# Fitting a helical minibinder to EthD

How do you grip a surface that offers so little to hold? Our target is EthD, the ethyl tert-butyl ether degradation protein from Sphingomonadaceae. The site combines a helix rich in alanine and glycine with loops that mix acidic, polar and hydrophobic groups, and one binder has to suit both.

Here is the target: MPKYKLIALTTPQAGRDAEYHDWYNNNHLPELVNKFGMHGAQRYELVARLIGNDSNPYLAIYDIETDDPMALLGAIGKATAAGELTQSDAQDFGTCYTALFTEMGDRVVPAE

And here is our starting design, a minibinder of 93 residues: MSKAKKELRKGVLEVAEKLEKAIKKGEQDTSLAERLLKIGIKFLKDKDLSNKGMLLFQISAGLMAYLSSPDYDEKDKQGAREIKEMLEKIANN

Predicted starting complex, target first:
Amino acid sequence: MPKYKLIALTTPQAGRDAEYHDWYNNNHLPELVNKFGMHGAQRYELVARLIGNDSNPYLAIYDIETDDPMALLGAIGKATAAGELTQSDAQDFGTCYTALFTEMGDRVVPAE
Amino acid sequence: MSKAKKELRKGVLEVAEKLEKAIKKGEQDTSLAERLLKIGIKFLKDKDLSNKGMLLFQISAGLMAYLSSPDYDEKDKQGAREIKEMLEKIANN
Repeated sequence: MPKYKLIALTTPQAGRDAEYHDWYNNNHLPELVNKFGMHGAQRYELVARLIGNDSNPYLAIYDIETDDPMALLGAIGKATAAGELTQSDAQDFGTCYTALFTEMGDRVVPAE
Repeated sequence: MSKAKKELRKGVLEVAEKLEKAIKKGEQDTSLAERLLKIGIKFLKDKDLSNKGMLLFQISAGLMAYLSSPDYDEKDKQGAREIKEMLEKIANN
């Protein structure tokens, strides 16, 4: 099956960092992985902003294998609308970036 | 019902109506997902409607996925139809 990365660059609402991290770590990440059969997910914290205009300090990467990525994304939207995912207003949804990527070419490894 | 709530309701129901018509014609009108996204973002800033704004923002991504499907088969149309019904519930609640 084709492999994808769903990435999310996100920011907590000002002053609500702990609530945002609790929801993300204990609800959002595991609910997406388990409900939609993802291969896993990992969160990352920004260490250095080198080049670019993005201000989001947190990254999540979801590992996905599917024959129908558009149906999977649609199913996530439907589950959200049906109240099947825990919601939080501790995330700033006005600044987030979310996109689905697939592999290009071979993995590059160090030369021998 | 507040003026803001009436505005949200009208905008969301208009998207739902246009979405139903597009589905019946077999048309993939991605601008409807974009309109829904803009409604969601607008009401994210409203003290009383921010939860609906957040929900609409997230649903717009799912709707965009269905309307952008390369094959746009009956499964995709049914997914879009189910989102239309959810939009009607959100608007009327």

Every structure and binding effect we discuss comes from computation, with nothing measured. Each step makes one change to the best design so far, and we keep it only if predicted binding improves.

## The binder's third and fourth helices

We begin in helix 3 of the binder, changing Asn51 to Gln. The starting design has no reliable placement on the target, so we can assign the asparagine no contacts. Judged against the start, the change leaves predicted binding about the same. Lengthening the amide side chain by a carbon leaves the placement unresolved, and we keep Asn51.

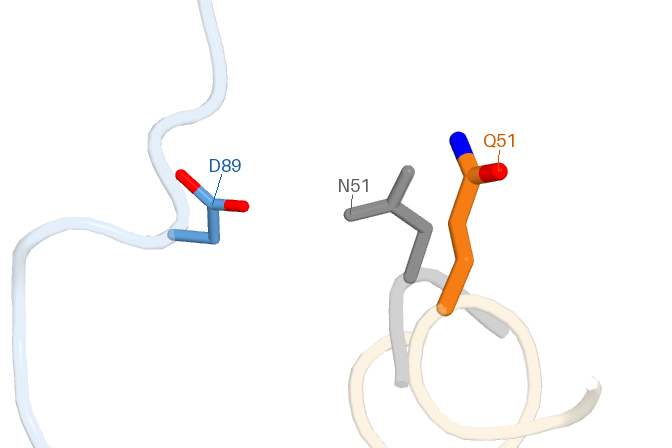
Binder Asn51 to Gln near target Asp89, with the old side chain in gray, the new one in orange and the target in blue. Here and below, any dashes link polar atoms that lie close in one sampled model; only those that persist from model to model count as bonds in the text.

Further along that helix we change Ile59 to Leu, again with no dependable contacts to start from. For binding to the target, this is predicted to be beneficial, and we carry it forward. The binder now settles into a defined position, with Leu59 against target Ala81. These side chains are isomers, so the likely reason is shape: leucine branches further from the backbone and generally suits a helix better.

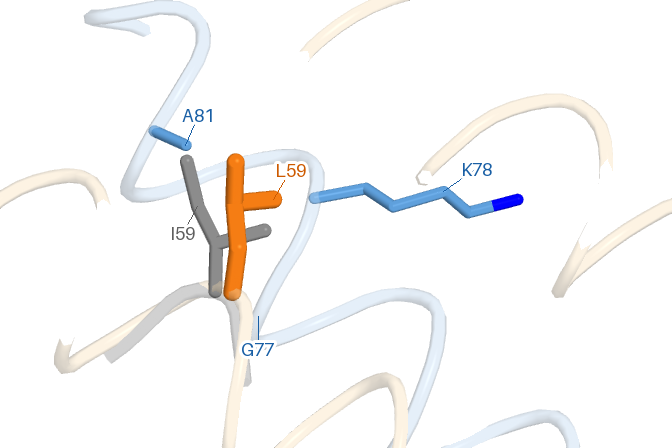
Binder Ile59 to Leu, with target Gly77, Lys78 and Ala81.

Next comes Gly62 to Val, also in helix 3, where the glycine just grazes target Leu73, Gly74 and Gly77. Relative to the best design so far, this is expected to be highly detrimental to binding. No convincing arrangement of the complex remains. The two helices probably approach too closely here to admit a branched side chain.

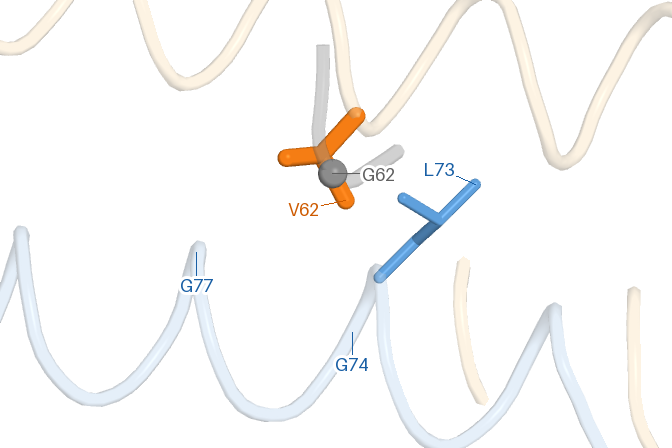
Binder Gly62 to Val, with target Leu73, Gly74 and Gly77.

Over in helix 4, we change Met86 to Leu. The methionine rests on target Lys78, Ala81 and Ala82. In this variant, modelled recognition of the target is far poorer than in the best design so far. The binder loses its defined position, which suggests that methionine's reach and flexibility let it fit where leucine cannot.

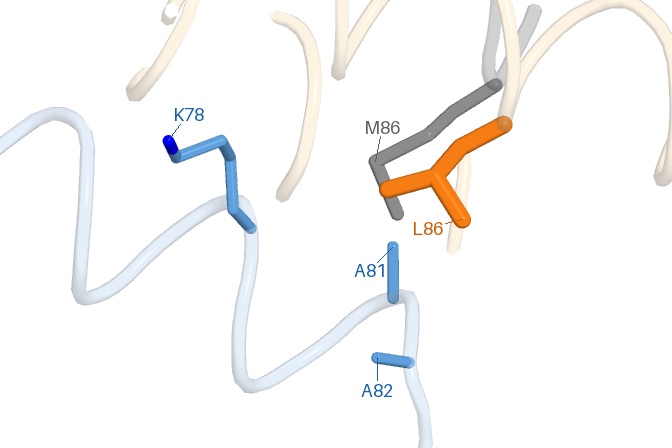
Binder Met86 to Leu, with target Lys78, Ala81 and Ala82.

## Where the target's helix gives way to a loop

Back in the binder's helix 3, we change Leu55 to Asp, replacing a side chain that lies against target Ala81. Judged against the best design so far, this confers greatly improved predicted binding, and we keep it. Asp55 retains the Ala81 contact and adds a hydrogen bond to target Gln87, while binder Leu59 now also meets target Lys78. Plausibly, pairing a carboxylate with the glutamine helps fix the binder's orientation in a way that a hydrocarbon cannot.

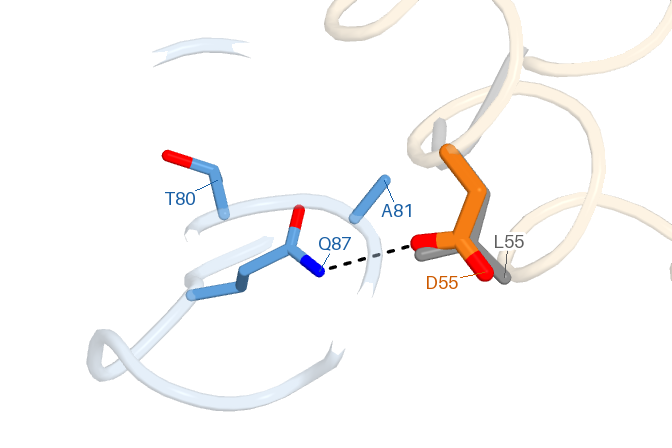
Binder Leu55 to Asp, with target Thr80, Ala81 and Gln87.

Earlier in the same helix we change Ser50 to Lys. The serine has no lasting contact with the target. For binding, the change is computed to be beneficial, so Lys50 joins the best design so far. It forms a salt bridge with target Asp89. A long, flexible side chain may help by reaching that loop, although this step alone cannot separate length from charge.

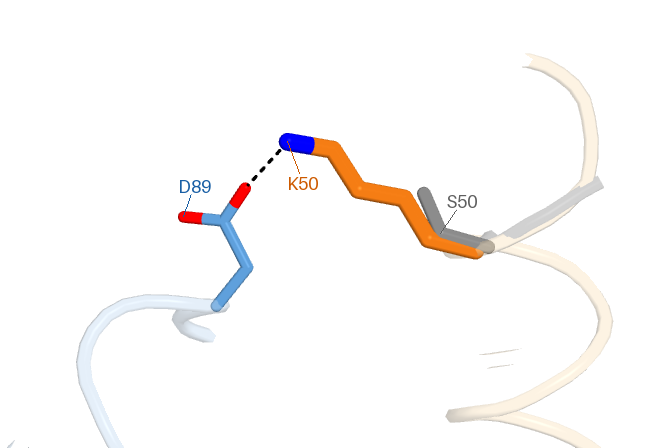
Binder Ser50 to Lys, with target Asp89.

Now we change that same Lys50 to His, replacing the partner in the salt bridge to target Asp89. Relative to the best design so far, this is predicted to be detrimental to binding. Histidine only brushes the aspartate. It is shorter and stiffer than lysine, and presumably spans the gap less well.

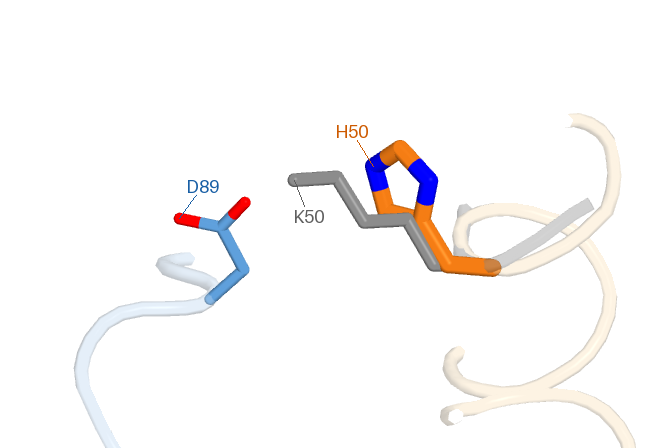
Binder Lys50 to His, with target Asp89.

## The middle of helix 3

Our next step changes binder Gly62 to Tyr. At this stage the glycine makes glancing contact with target Leu73 and Gly74. In the tyrosine variant, predicted recognition is far poorer than in the best design so far. As with valine, the binder cannot be placed reliably. Two quite different side chains give the same result, pointing to a lack of room.

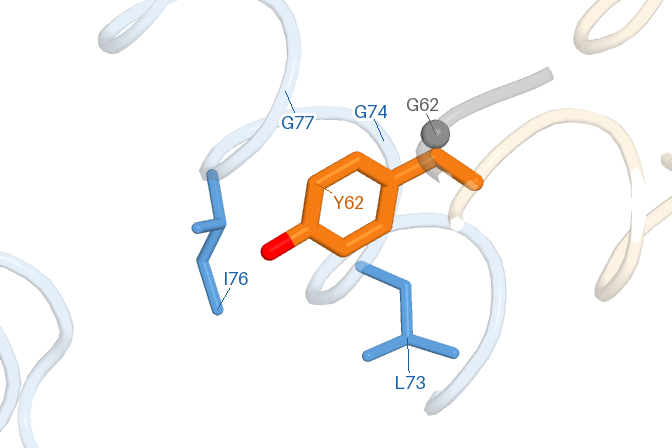
Binder Gly62 to Tyr, with target Leu73, Gly74, Ile76 and Gly77.

What about binder Asp55 to Ile? The aspartate touches target Ala81 and hydrogen bonds to target Gln87. Judged against the best design so far, the change confers greatly diminished binding in the model, with no dependable complex. Isoleucine's side chain cannot make that hydrogen bond, and since leucine did allow a defined placement, branching next to the backbone may be a further cost.

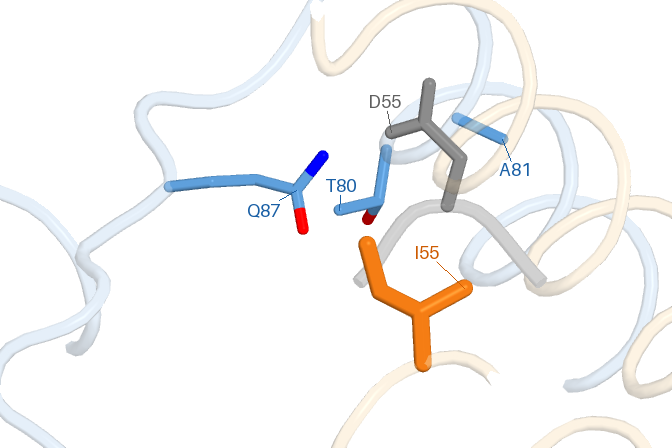
Binder Asp55 to Ile, with the variant laid onto the earlier design's pose beside target Thr80, Ala81 and Gln87.

One turn along, we change Leu59 to Glu. The leucine sits against target Lys78 and Ala81. For binding, this is predicted to be very harmful. Glu59 hardly reaches Ala81, and the binder shifts. Its Ala61 now meets target Thr80, its Ala65 meets target Gly74, and its Gly62 makes a backbone-to-backbone hydrogen bond with target Gly77. Meanwhile, its Asp55 loses target Ala81 and Gln87, and its Phe57 loses target Cys96. A carboxylate probably sits poorly on this nonpolar patch, and the new contacts do not make up the loss.

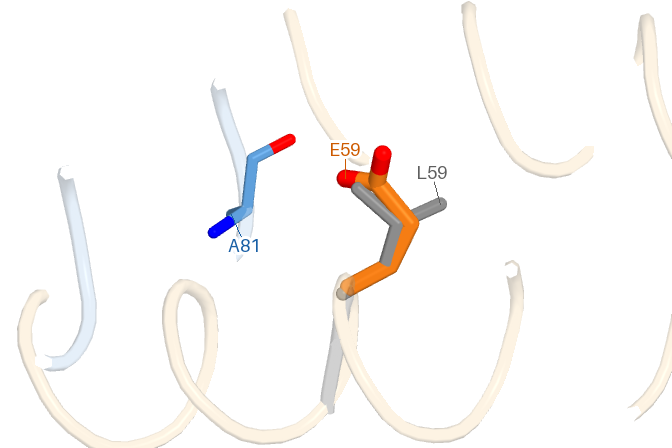
Binder Leu59 to Glu, with the old binder laid onto the new pose beside target Ala81.

We also try Leu59 to Val, starting from the same contacts with target Lys78 and Ala81. Relative to the best design so far, this is expected to be strongly detrimental to binding. Valine merely skims target Gly77 and Ala81. Being hydrophobic is apparently not enough: valine is shorter than leucine and, like the original isoleucine, branches close to the backbone.

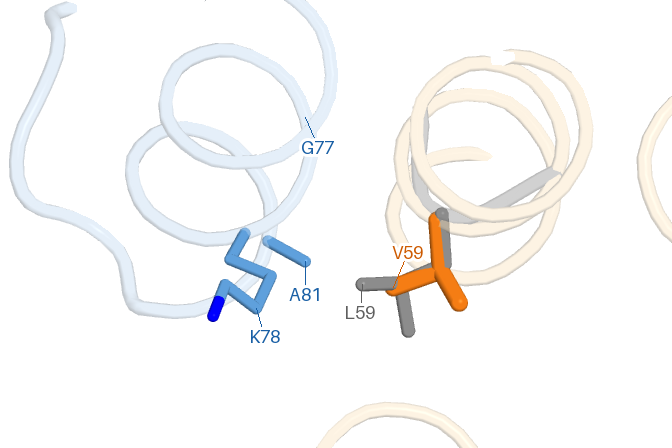
Binder Leu59 to Val, with target Gly77, Lys78 and Ala81.

## Helix 2 and the length of helix 3

In the binder's helix 2, we change Leu44 to Thr, at a position that leans on target Phe93. In this variant, predicted recognition is improved over the best design so far, and we carry it forward. Thr44 still contacts Phe93, and binder Ile41 now does too. The smaller residue may let its neighbour approach the aromatic ring.

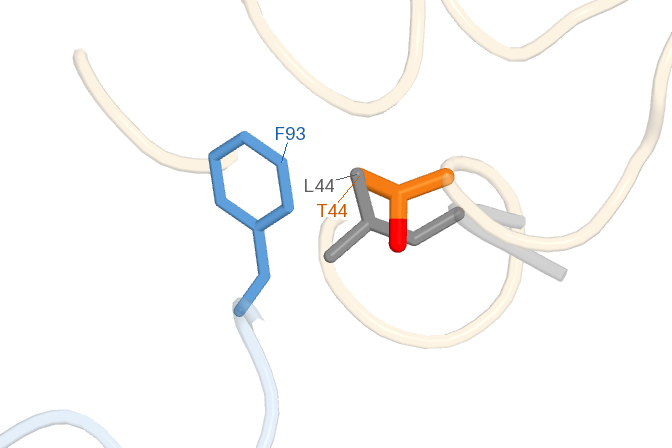
Binder Leu44 to Thr, with target Phe93.

With that in place, we change Leu59 to Asp in helix 3, where the leucine still contacts target Lys78 and Ala81. Judged against the best design so far, this confers much weaker predicted binding. The binder has no settled position. You might expect an acid to pair with Lys78, but both acids fare badly, suggesting that this position uses the hydrocarbon part of the lysine.

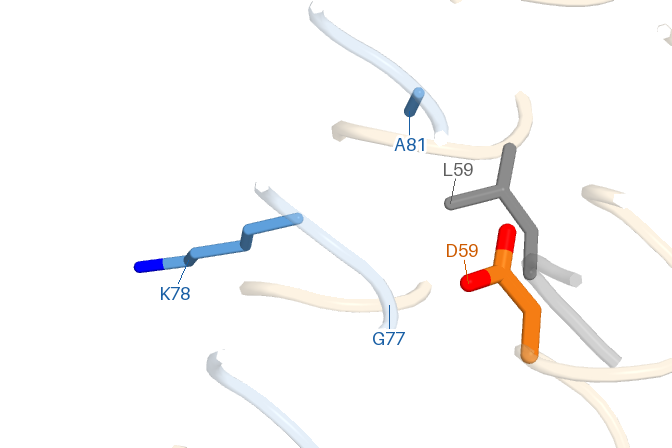
Binder Leu59 to Asp, with target Gly77, Lys78 and Ala81.

Next we reverse a charge, changing binder Lys50 to Glu. The lysine both lies against target Asp89 and forms a salt bridge with it. For binding, the change is predicted to be roughly inconsequential, so Lys50 stays. Glu50 still rests against Asp89, despite bringing two negative charges together. So the salt bridge looks dispensable. Reach could be what lysine and glutamate offer over serine and histidine, though the contacts do not fully explain this.

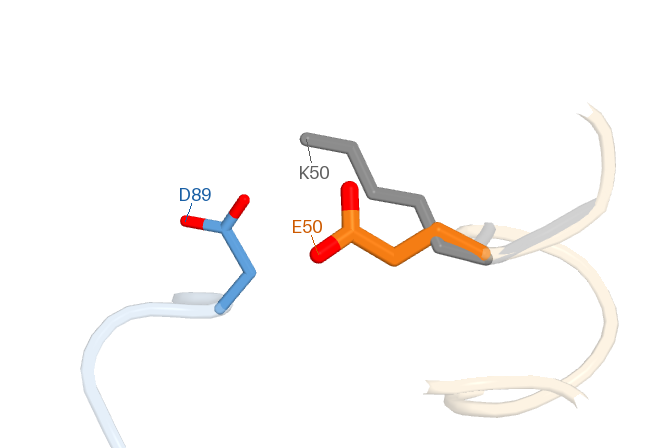
Binder Lys50 to Glu, with target Asp89.

Toward the far end of helix 3, we change Ala65 to Leu. The alanine's methyl group sits against target Met70 and Leu73. Relative to the best design so far, this is computed to be severely detrimental to binding. We get no trustworthy placement. The surroundings are hydrophobic, but alanine probably fills the available space already.

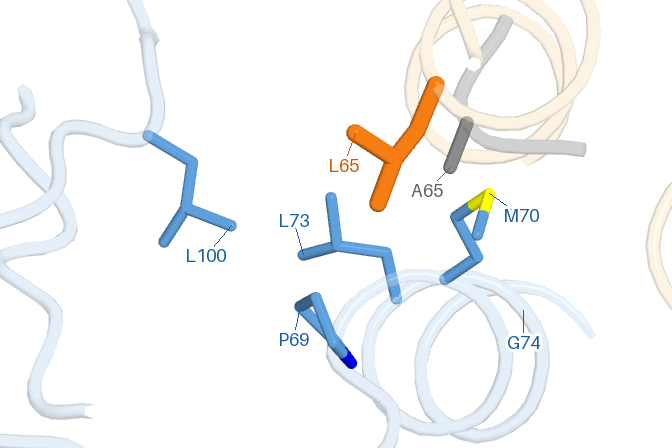
Binder Ala65 to Leu, with target Pro69, Met70, Leu73, Gly74 and Leu100.

## Around the target's Phe93, and out on helix 1

In helix 2 we change binder Ile41 to Val. The isoleucine contacts target Phe93 and Gly94. In this variant, modelled recognition is about equal to that of the best design so far, and we retain Ile41. Valine keeps Phe93 and gives up Gly94, suggesting that the glycine contact contributes little.

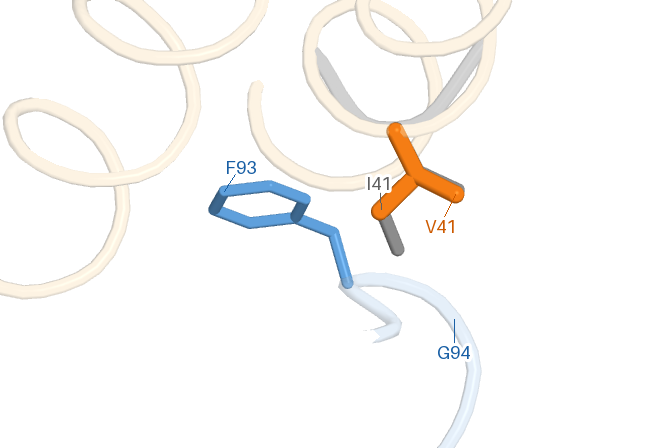
Binder Ile41 to Val, with target Phe93 and Gly94.

In helix 1 we change Lys24 to Glu, where the lysine has no consistent partner on the target. Judged against the best design so far, this makes essentially no difference to predicted binding, and Lys24 stays. Glutamate finds no partner either, so the position is presumably too remote for its charge to matter.

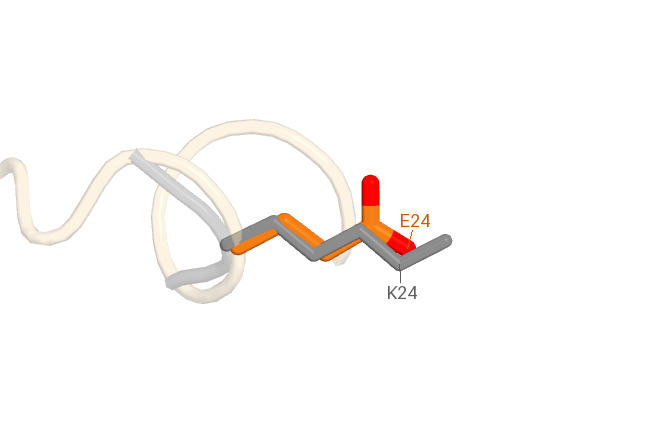
Binder Lys24 to Glu, with no target residue close enough to be drawn.

In helix 3 we change Phe57 to Ile. The binder's ring lies against target Phe93 and Cys96. For binding, this is predicted to be of little consequence, so we keep Phe57. Isoleucine holds on to Phe93 and loses Cys96. A nonpolar contact seems sufficient here, even without an aromatic ring.

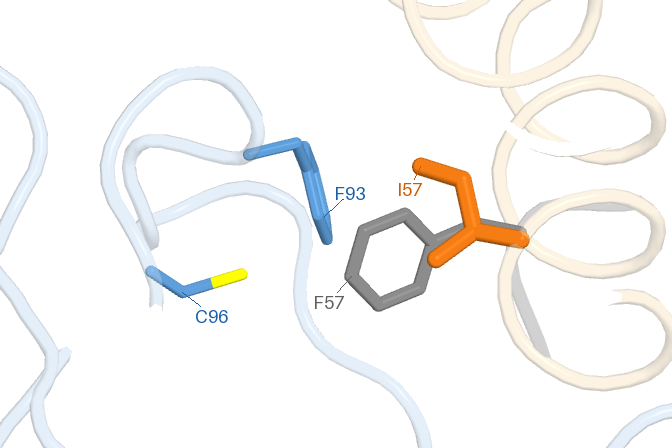
Binder Phe57 to Ile, with target Phe93 and Cys96.

## The whole interface

The best design overall carries Ile59 to Leu, Leu55 to Asp, Ser50 to Lys and Leu44 to Thr. Its predicted binding is far better than that of the start, and its interface is modelled with confidence.

Here is its sequence: MSKAKKELRKGVLEVAEKLEKAIKKGEQDTSLAERLLKIGIKFTKDKDLKNKGMDLFQLSAGLMAYLSSPDYDEKDKQGAREIKEMLEKIANN

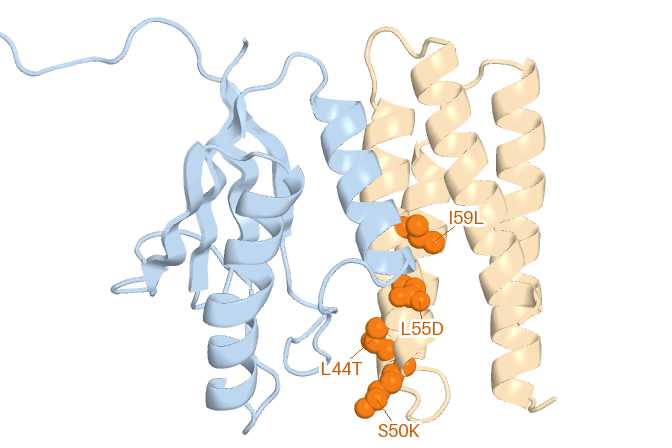
The whole final complex, with the target in pale blue, the binder in pale orange and the side chains that differ from the start as orange spheres.

So what does this target want? The predictions favor a close fit along the binder's helix 3. That means leucine at 59 against target Lys78 and Ala81, aspartate at 55 to hydrogen bond with target Gln87, and very small residues at 62 and 65. From helix 4, they favor flexible Met86 lying across the same target helix.

Around target Phe93, they prefer threonine to leucine at binder position 44, and tolerate somewhat smaller nonpolar residues at 41 and 57. Near target Asp89, a long side chain of either charge serves at binder position 50. Other modelled contacts go untested, including binder Met54 with target Asp89 and Phe93, binder Tyr66 and Glu82 with target Lys78, and binder Lys75 with target Asp68.

To follow these predictions, avoid bulk at binder positions 62 and 65, acids or branching next to the backbone at 59, hydrophobic replacements at 55, histidine at 50 and leucine at 86. Against the target's helix, choose side chains by shape as well as polarity, because even a conservative swap can carry a large predicted cost.